Side-chain substitutions in a minibinder against an ArsR-type helix-turn-helix protein

The starting design was an 84-residue helical minibinder, modelled against an HTH arsR-type domain-containing protein from Lactobacillaceae. All structures and outcomes described here were computed, and none was measured in the laboratory.

Target sequence: MAIDEKLFDETHQILKVLSNLTRIKILYLLEDKPYNVSEICAELGLEQSVVSHQLKILRELQLVSATRVKKNNYYQLDDPHILQVINSAMGHAEHVIRGKKHGE

Starting binder sequence: VSLEWIEYNYRRYLKYSPPLAEILRRLAEEMRRAARSGPEFIEEGFAEVVRRLSEEEVRRLRSQFRYSEAGRRMLRSVARYKGQ

Modelled complex:
Amino acid sequence: MAIDEKLFDETHQILKVLSNLTRIKILYLLEDKPYNVSEICAELGLEQSVVSHQLKILRELQLVSATRVKKNNYYQLDDPHILQVINSAMGHAEHVIRGKKHGE
Amino acid sequence: VSLEWIEYNYRRYLKYSPPLAEILRRLAEEMRRAARSGPEFIEEGFAEVVRRLSEEEVRRLRSQFRYSEAGRRMLRSVARYKGQ
């Protein structure tokens, strides 16, 4: 199958999430349930401005969406495909960790 | 195991992994059915479906939900009911 340059560009944008550990952790939290910013801050031990910035990036990449509930925006996972990609990387990381213990 | 968590993930995976979504649908359906008798029966509804899952279906759940906290909790329950 020939790969469209637009597909390469979109894939690159989506994979940018992998360059930031905070975004990865946010995505795993959102597998559990929707979260507001305060809850994410509490879970990750981060300042609101940091979390808000990362959520803006994830939202622009269409990986998360927000729903207003009363006074708060709740964020939920919009495209779970990113977790399948991250899980594969995590699986490889486990191999690397085991290889270091075994062979050095 | 939370019925809400199962339904939340069913909706997230319906378009993106129909085989995974089908497992979650079966879980939600039986948990919902059990809940009609009271919330304390939800776990037995979950267990009933888990006992019938094939090895391939268990592997799908494990590969998807291995790295989140609620996912790991769900997987511990799967292991409990599957053969333990």
């Amino acid at each position: 199958m020939a790969i469209d340059e637009k597909l390469f560009d979109e894939t690159h944008q989506i994979l940018k999430v992998l360059s930031n550990l905070t975004r990865i952790k946010i995505l795993y939290l959102l597998e559990d349930k929707p979260y507001n910013v305060s809850e994410i801050c509490a879970e990750l031990g981060l300042e609101q401005s940091v979390v808000s910035h990362q959520l803006k990036i994830l939202r622009e990449l269409q990986l998360v969406s927000a729903t207003r509930v009363k006074k708060n925006n709740y964020y939920q996972l919009d495209d779970p495909h990113i977790l399948q990609v991250i899980n594969s990387a995590m699986g490889h990381a486990e191999h690397v960790i085991r290889g270091k213990k075994h062979g050095e | 195991v939370s019925l809400e968590w199962i339904e939340y993930n069913y909706r997230r995976y319906l378009k993106y992994s129909p085989p995974l979504a089908e497992i979650l649908r079966r879980l939600a359906e039986e948990m919902r059915r059990a809940a009609r008798s009271g919330p304390e029966f939800i776990e037995e509804g979950f267990a009933e479906v888990v006992r019938r899952l094939s090895e391939e279906e268990v592997r799908r759940l494990r590969s998807q939900f291995r790295y989140s906290e609620a996912g790991r909790r769900m997987l511990r329950s799967v292991a409990r009911y599957k053969g333990q």

Two parts of the binder met the target. Along helix 1, Trp5, Tyr8 and Asn9 faced the target segment from Leu30 to Pro34, while Arg12, Tyr13 and Tyr16 reached the stretch from Leu77 to His81. Further along the binder, Ser63, Gln64 and Phe65 of helix 4 and the loop residues Arg66, Tyr67 and Ser68 covered target Tyr28, Glu31, Asn87, Met90 and Glu94, and Ala70 of helix 5 lay against target Asp32. Each mutant was made from the best design so far, the incumbent, and compared with it. All substitutions were in the binder.

The first mutant, Q64K, ranked lower than the starting design. Gln64 in helix 4 had hydrogen-bonded to target Asn87 through its backbone, and with lysine the binder could not be placed reliably. Lysine has the same backbone groups, so that bond alone did not explain the preference for glutamine.

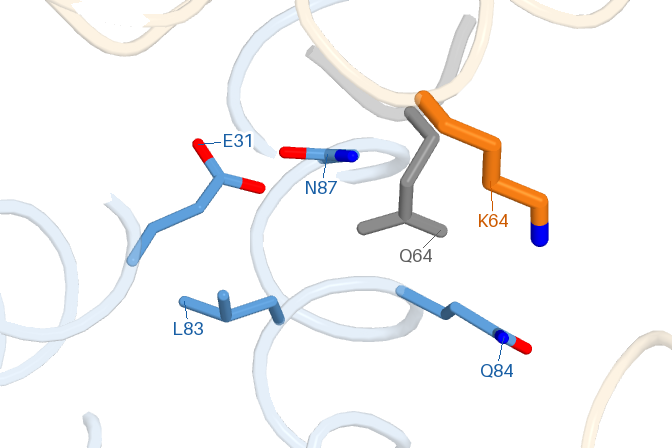
Q64K, with the old side chain in gray, the new one in orange, and target Glu31, Leu83, Gln84 and Asn87 in blue. Each close-up shows one of several predicted models, with close polar atoms joined by dashes; the description keeps to bonds found in a majority of the models.

N9M strengthened the modelled interaction and became the incumbent. Asn9 in helix 1 had hydrogen-bonded to the backbone of target Glu31, whereas methionine rested against that residue, and binder Tyr8 lost its contact with target Asp32. Packing by the longer, nonpolar side chain may have outweighed the lost bond.

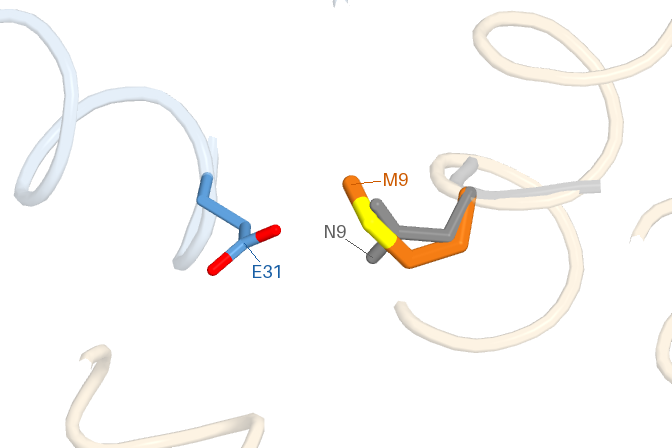
N9M beside target Glu31.

The predicted effect of R12N was negative. Arg12 in helix 1 had lain against target Leu77 and hydrogen-bonded to its backbone, and the mutant had no well-defined binding mode. The shorter asparagine probably could not span that distance, a loss that seemed to matter in this Met9 background.

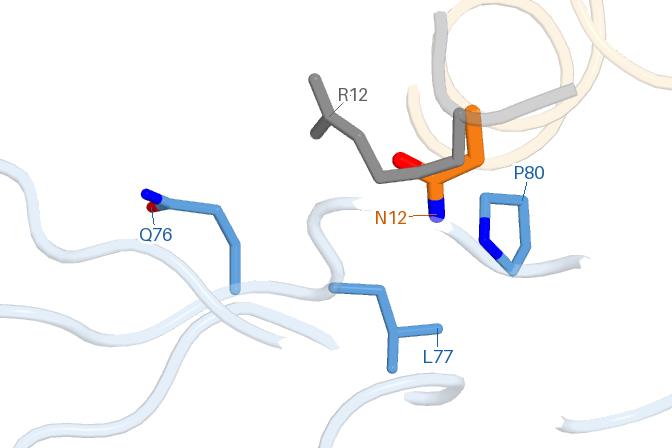
R12N with target Gln76, Leu77 and Pro80.

S68D was strongly disfavored by the calculation. In the incumbent, the loop residue Ser68 hydrogen-bonded to target Glu31 and Asp32. The mutant's placement was too uncertain to read contacts from, but a carboxylate replacing a small hydroxyl beside these acidic residues would be expected to repel them.

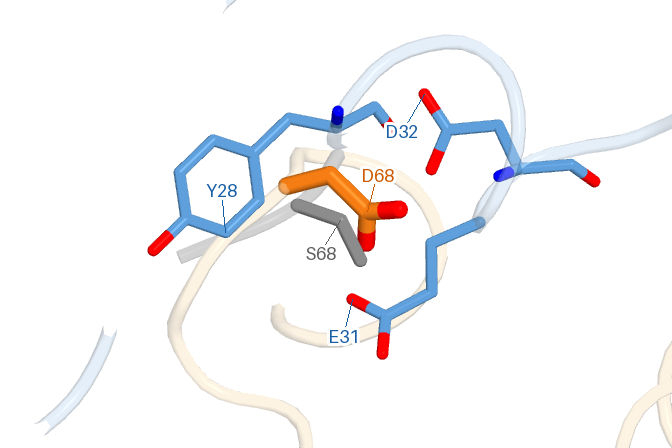
S68D laid onto the earlier design's pose, with target Tyr28, Glu31 and Asp32.

With S63L, the modelled interaction got weaker. Ser63 in helix 4 had only grazed target Asn87, and the leucine mutant gave no dependable arrangement of the complex. So marginal a contact offered little explanation for the result.

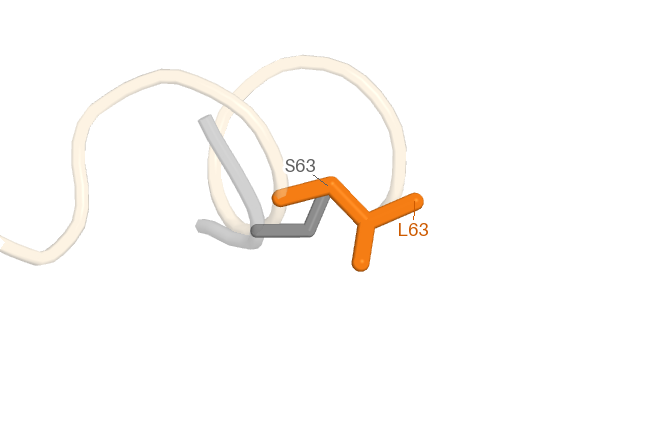
S63L, with no target residue near enough to be drawn.

The combination E4Q/M9N/R12N/S17D ranked higher and was carried forward. In helix 1, position 4 had no lasting target contact before or after, the restored Asn9 again bonded to the backbone of target Glu31, and Asn12 gave up the arginine's bond, merely brushing target Leu77 and Pro80. Asp17, in a loop, came just within reach of target Gln84. Binder Tyr8 regained target Asp32 but lost a bond to the Leu77 backbone, and binder Tyr16 lost touch with target Asp79.

The contacts did not account for this gain, and no single substitution could be credited. R12N had been unfavorable alone and M9N reversed a favorable change, which suggested that their effects depended on the surrounding sequence or were outweighed by the other substitutions.

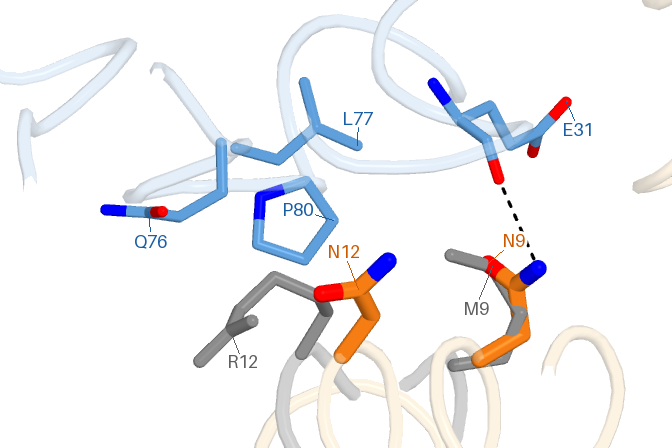
R12N and M9N with target Glu31, Gln76, Leu77 and Pro80.

Y8L ranked far below this new incumbent. Tyr8 in helix 1 had spread across target Leu30, Glu31, Asp32, Lys33 and Pro34 and hydrogen-bonded to the Leu30 backbone. Leucine kept only the contact with Lys33. The segment appeared to need the broad ring and distant hydroxyl of tyrosine, although this mutant did not separate their contributions.

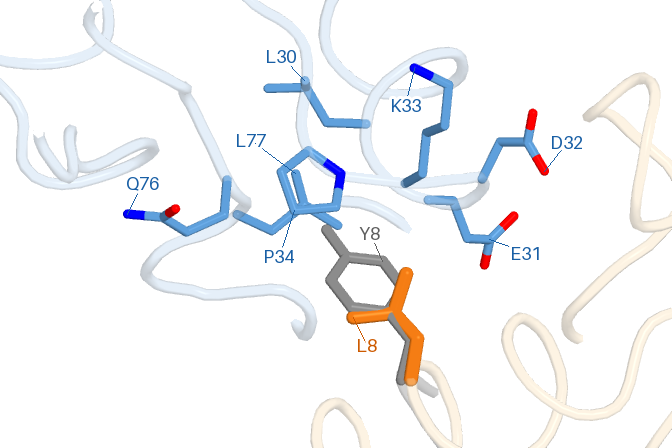
Y8L with target Leu30 to Pro34, Gln76 and Leu77.

W5R/Y13F/S63Y/Y67V had a large negative predicted effect. Arg5 replaced the tryptophan's hydrogen bond to target Asp32 with a salt bridge, Phe13 stayed on target Pro80 but lost the bond to Glu31, and Tyr63 settled against target Asn87. In the loop, Val67 retained target Tyr28 and Met90 while giving up the tyrosine's contacts with Asn87, Gly91 and Glu94. Binder Tyr8 and Arg66 gained bonds to the target backbone, and Gln64 lost its bond to target Asn87. The smaller footprint at position 67 was a plausible contributor, but it was not isolated.

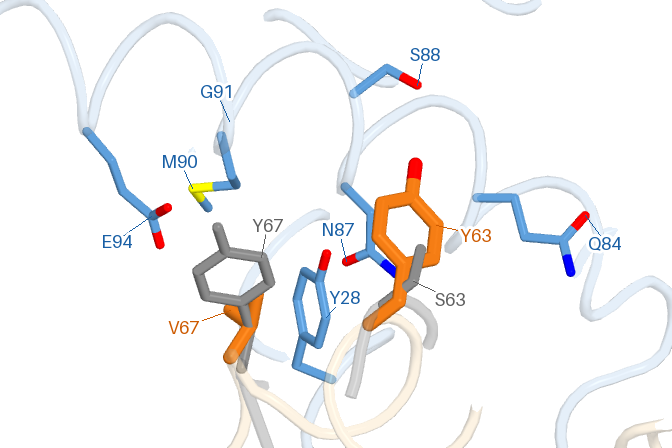
Y67V and S63Y with target residues including Tyr28, Asn87, Met90 and Glu94.

The calculation disfavored N9D/Y16F/D17E/R66K. Phe16 still lay against target Pro80 and His81, Glu17 remained at the fringe of target Gln84, and Lys66 preserved the salt bridge to target Glu94. Binder Trp5 gained a bond to the backbone of target Asp32. The clearest difference was at Asp9, which lost the bond to target Glu31 and brought a like charge close to it. Repulsion there was a reasonable inference, though the other substitutions could also have contributed.

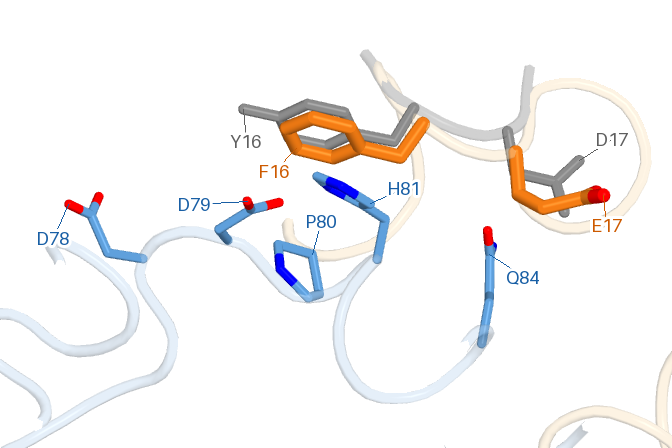
Y16F and D17E with target Asp78, Asp79, Pro80, His81 and Gln84.

Y67F left the ranking essentially unchanged, and the incumbent was retained. Phenylalanine kept the ring contacts with target Tyr28, Asn87, Met90 and Glu94 but could not hydrogen-bond to Glu94 or the Gly91 backbone. This implied that the ring supplied most of the value of this loop position and the hydroxyl little.

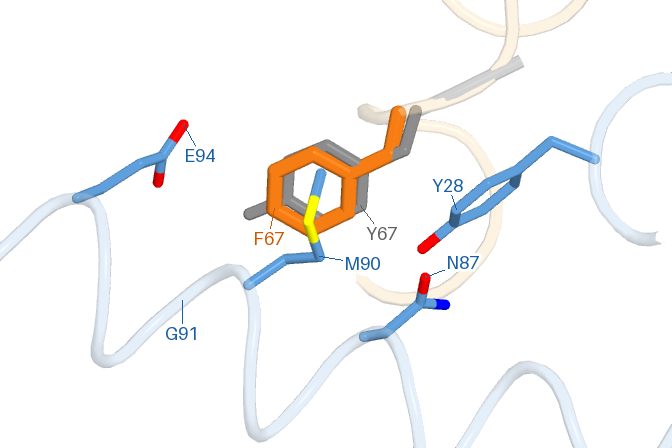
Y67F among target Tyr28, Asn87, Met90, Gly91 and Glu94.

S63T was about neutral in the calculation and was not adopted. Where serine had only skimmed target Asn87, threonine formed a hydrogen bond to it through the binder backbone, without evident benefit. Together with the leucine result, this suggested that position 63 accommodated small polar residues more readily than a larger hydrophobic one.

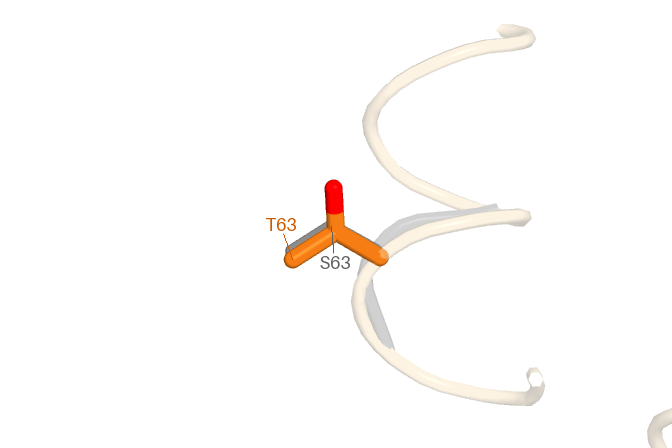
S63T, with no target residue within drawing distance.

W5F made the modelled interaction much stronger, and this mutant became the incumbent. Phenylalanine in helix 1 stayed against target Asp32 without the tryptophan's hydrogen bond, while binder Tyr8 recovered its bond to the backbone of target Leu77. The smaller ring may have let the helix seat better. That Tyr8 bond had also appeared in the poorly ranked mutant containing Arg5, so it did not guarantee a gain.

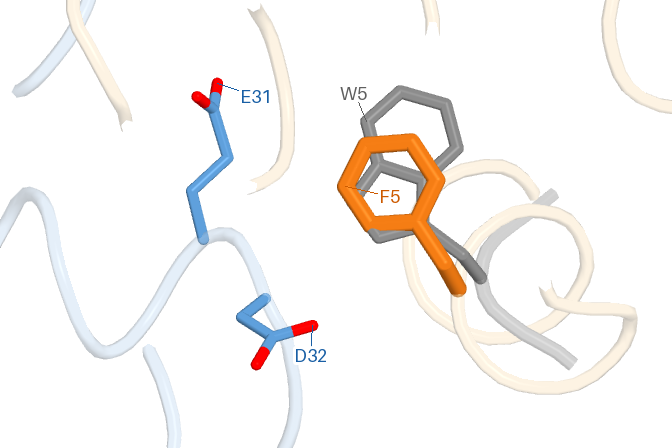
W5F beside target Glu31 and Asp32.

F5W/N12L/Y67M/S68E ranked far lower. In the incumbent, Phe5 met target Asp32, Asn12 met target Pro80, Tyr67 covered the patch around target Met90, and Ser68 bonded to target Glu31. No trustworthy pose emerged for the mutant. Undoing the favorable Phe5, removing the ring at position 67 and placing an acid beside target Glu31 were all possible causes, and their shares could not be separated from that of Leu12.

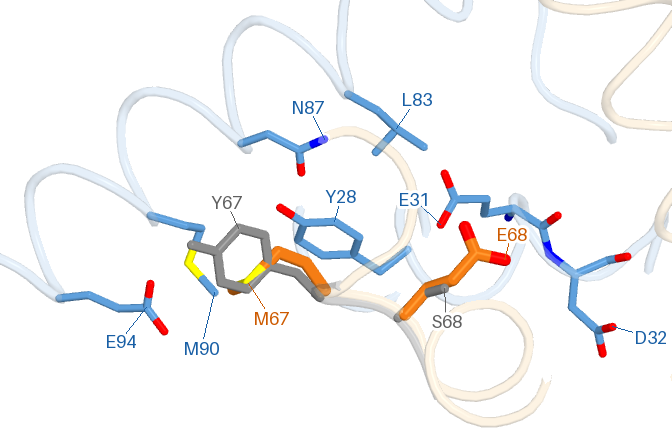
Y67M and S68E laid onto the earlier design's pose, with target residues including Tyr28, Glu31, Asp32, Met90 and Glu94.

Y67R greatly weakened the modelled interaction. Arginine formed a salt bridge with target Glu94 and still touched Tyr28 and Met90, but it lost the contact with Asn87 and the bond to the Gly91 backbone. Binder Gln64 also lost its backbone bond to target Asn87. Since phenylalanine had been tolerated, the likely reading was that a complementary charge could not replace a flat aromatic surface.

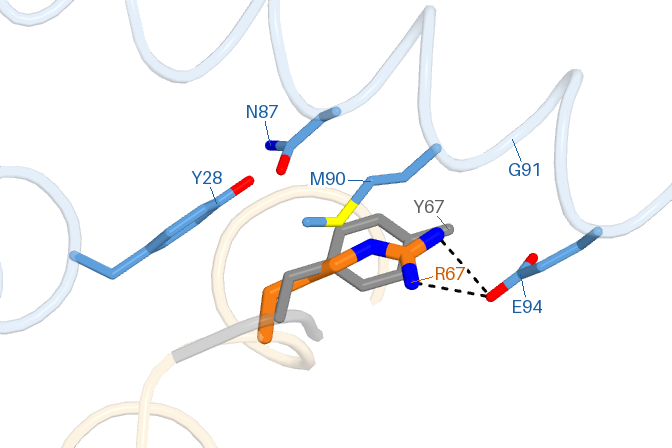
Y67R among target Tyr28, Asn87, Met90, Gly91 and Glu94.

For F65N, the predicted effect was strongly negative. Phe65 in helix 4 had rested on target Glu31, and with asparagine the binder's position became uncertain. The penalty was more than that contact would suggest, so the ring may also have supported the binder's own structure ahead of the interface loop.

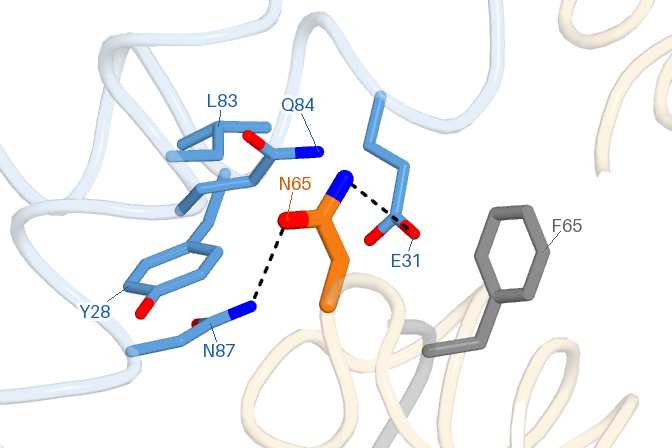
F65N with target Tyr28, Glu31, Leu83, Gln84 and Asn87.

F5Q ranked below the incumbent. Glutamine lay against target Asp32 just as phenylalanine had, so the contacts did not distinguish them. A compact, rigid ring may have fitted this end of helix 1 better than a flexible polar chain.

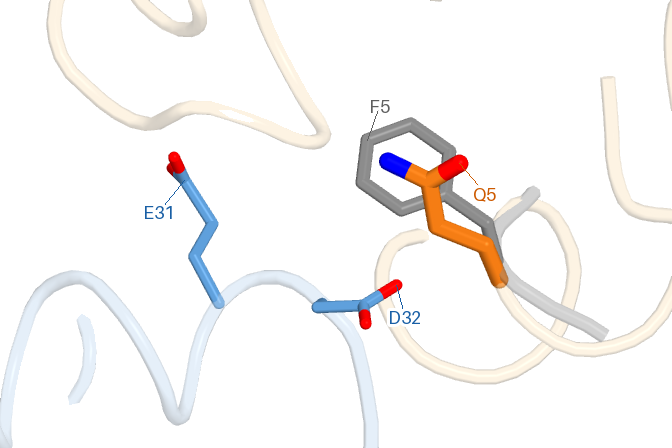
F5Q beside target Glu31 and Asp32.

S68M was heavily disfavored by the calculation. Methionine kept the serine's contact with target Tyr28 but no longer touched or hydrogen-bonded to Glu31. Nearby, binder Gln64 lost its bond to target Asn87, and binder Tyr67 its bond to target Gly91. Because methionine is uncharged, repulsion could not explain every result at position 68, and a need for a small hydrogen-bond donor fitted the aspartate, glutamate and methionine mutants alike.

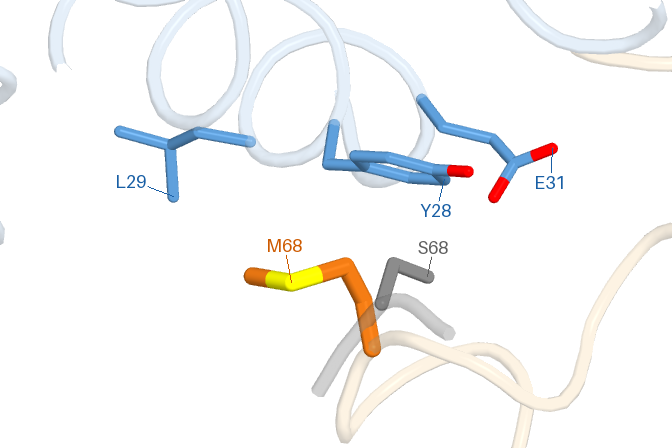
S68M with target Tyr28, Leu29 and Glu31.

The best design overall was the incumbent established by W5F, which differed from the start by E4Q/W5F/R12N/S17D, position 9 having returned to asparagine. It ranked far higher than the starting design, and its interface was predicted with confidence.

Final binder sequence: VSLQFIEYNYRNYLKYDPPLAEILRRLAEEMRRAARSGPEFIEEGFAEVVRRLSEEEVRRLRSQFRYSEAGRRMLRSVARYKGQ

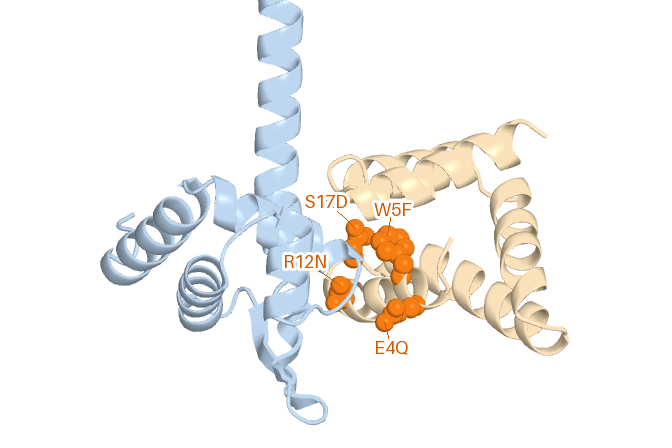
The whole final complex, with the target in pale blue, the binder in pale orange, and side chains that differ from the start as orange spheres.

Overall, the predictions favored a binder that approached target Glu31 and Asp32 with aromatic and small neutral side chains. On helix 1, they preferred tyrosine at position 8, spanning target Leu30 to Pro34 and bonding to the Leu30 and Leu77 backbones, and phenylalanine over tryptophan or glutamine at position 5. Position 9 accepted asparagine or methionine, and the choice at position 12 appeared to depend on context. Binder Tyr13 and Tyr16 covered target Pro80, and binder Arg66 paired with target Glu94, although none was varied alone.

In helix 4 and the following loop, the predictions favored serine or threonine at position 63, glutamine at 64, phenylalanine at 65, tyrosine or phenylalanine at 67, and serine at 68. They argued against removing the rings at positions 8, 65 and 67, adding bulk at 63 or 68, and placing an acid near target Glu31, at position 68 and probably at 9. At positions 5 and 67, a ring of suitable size appeared to matter more to the modelled interaction than an additional hydrogen bond or salt bridge.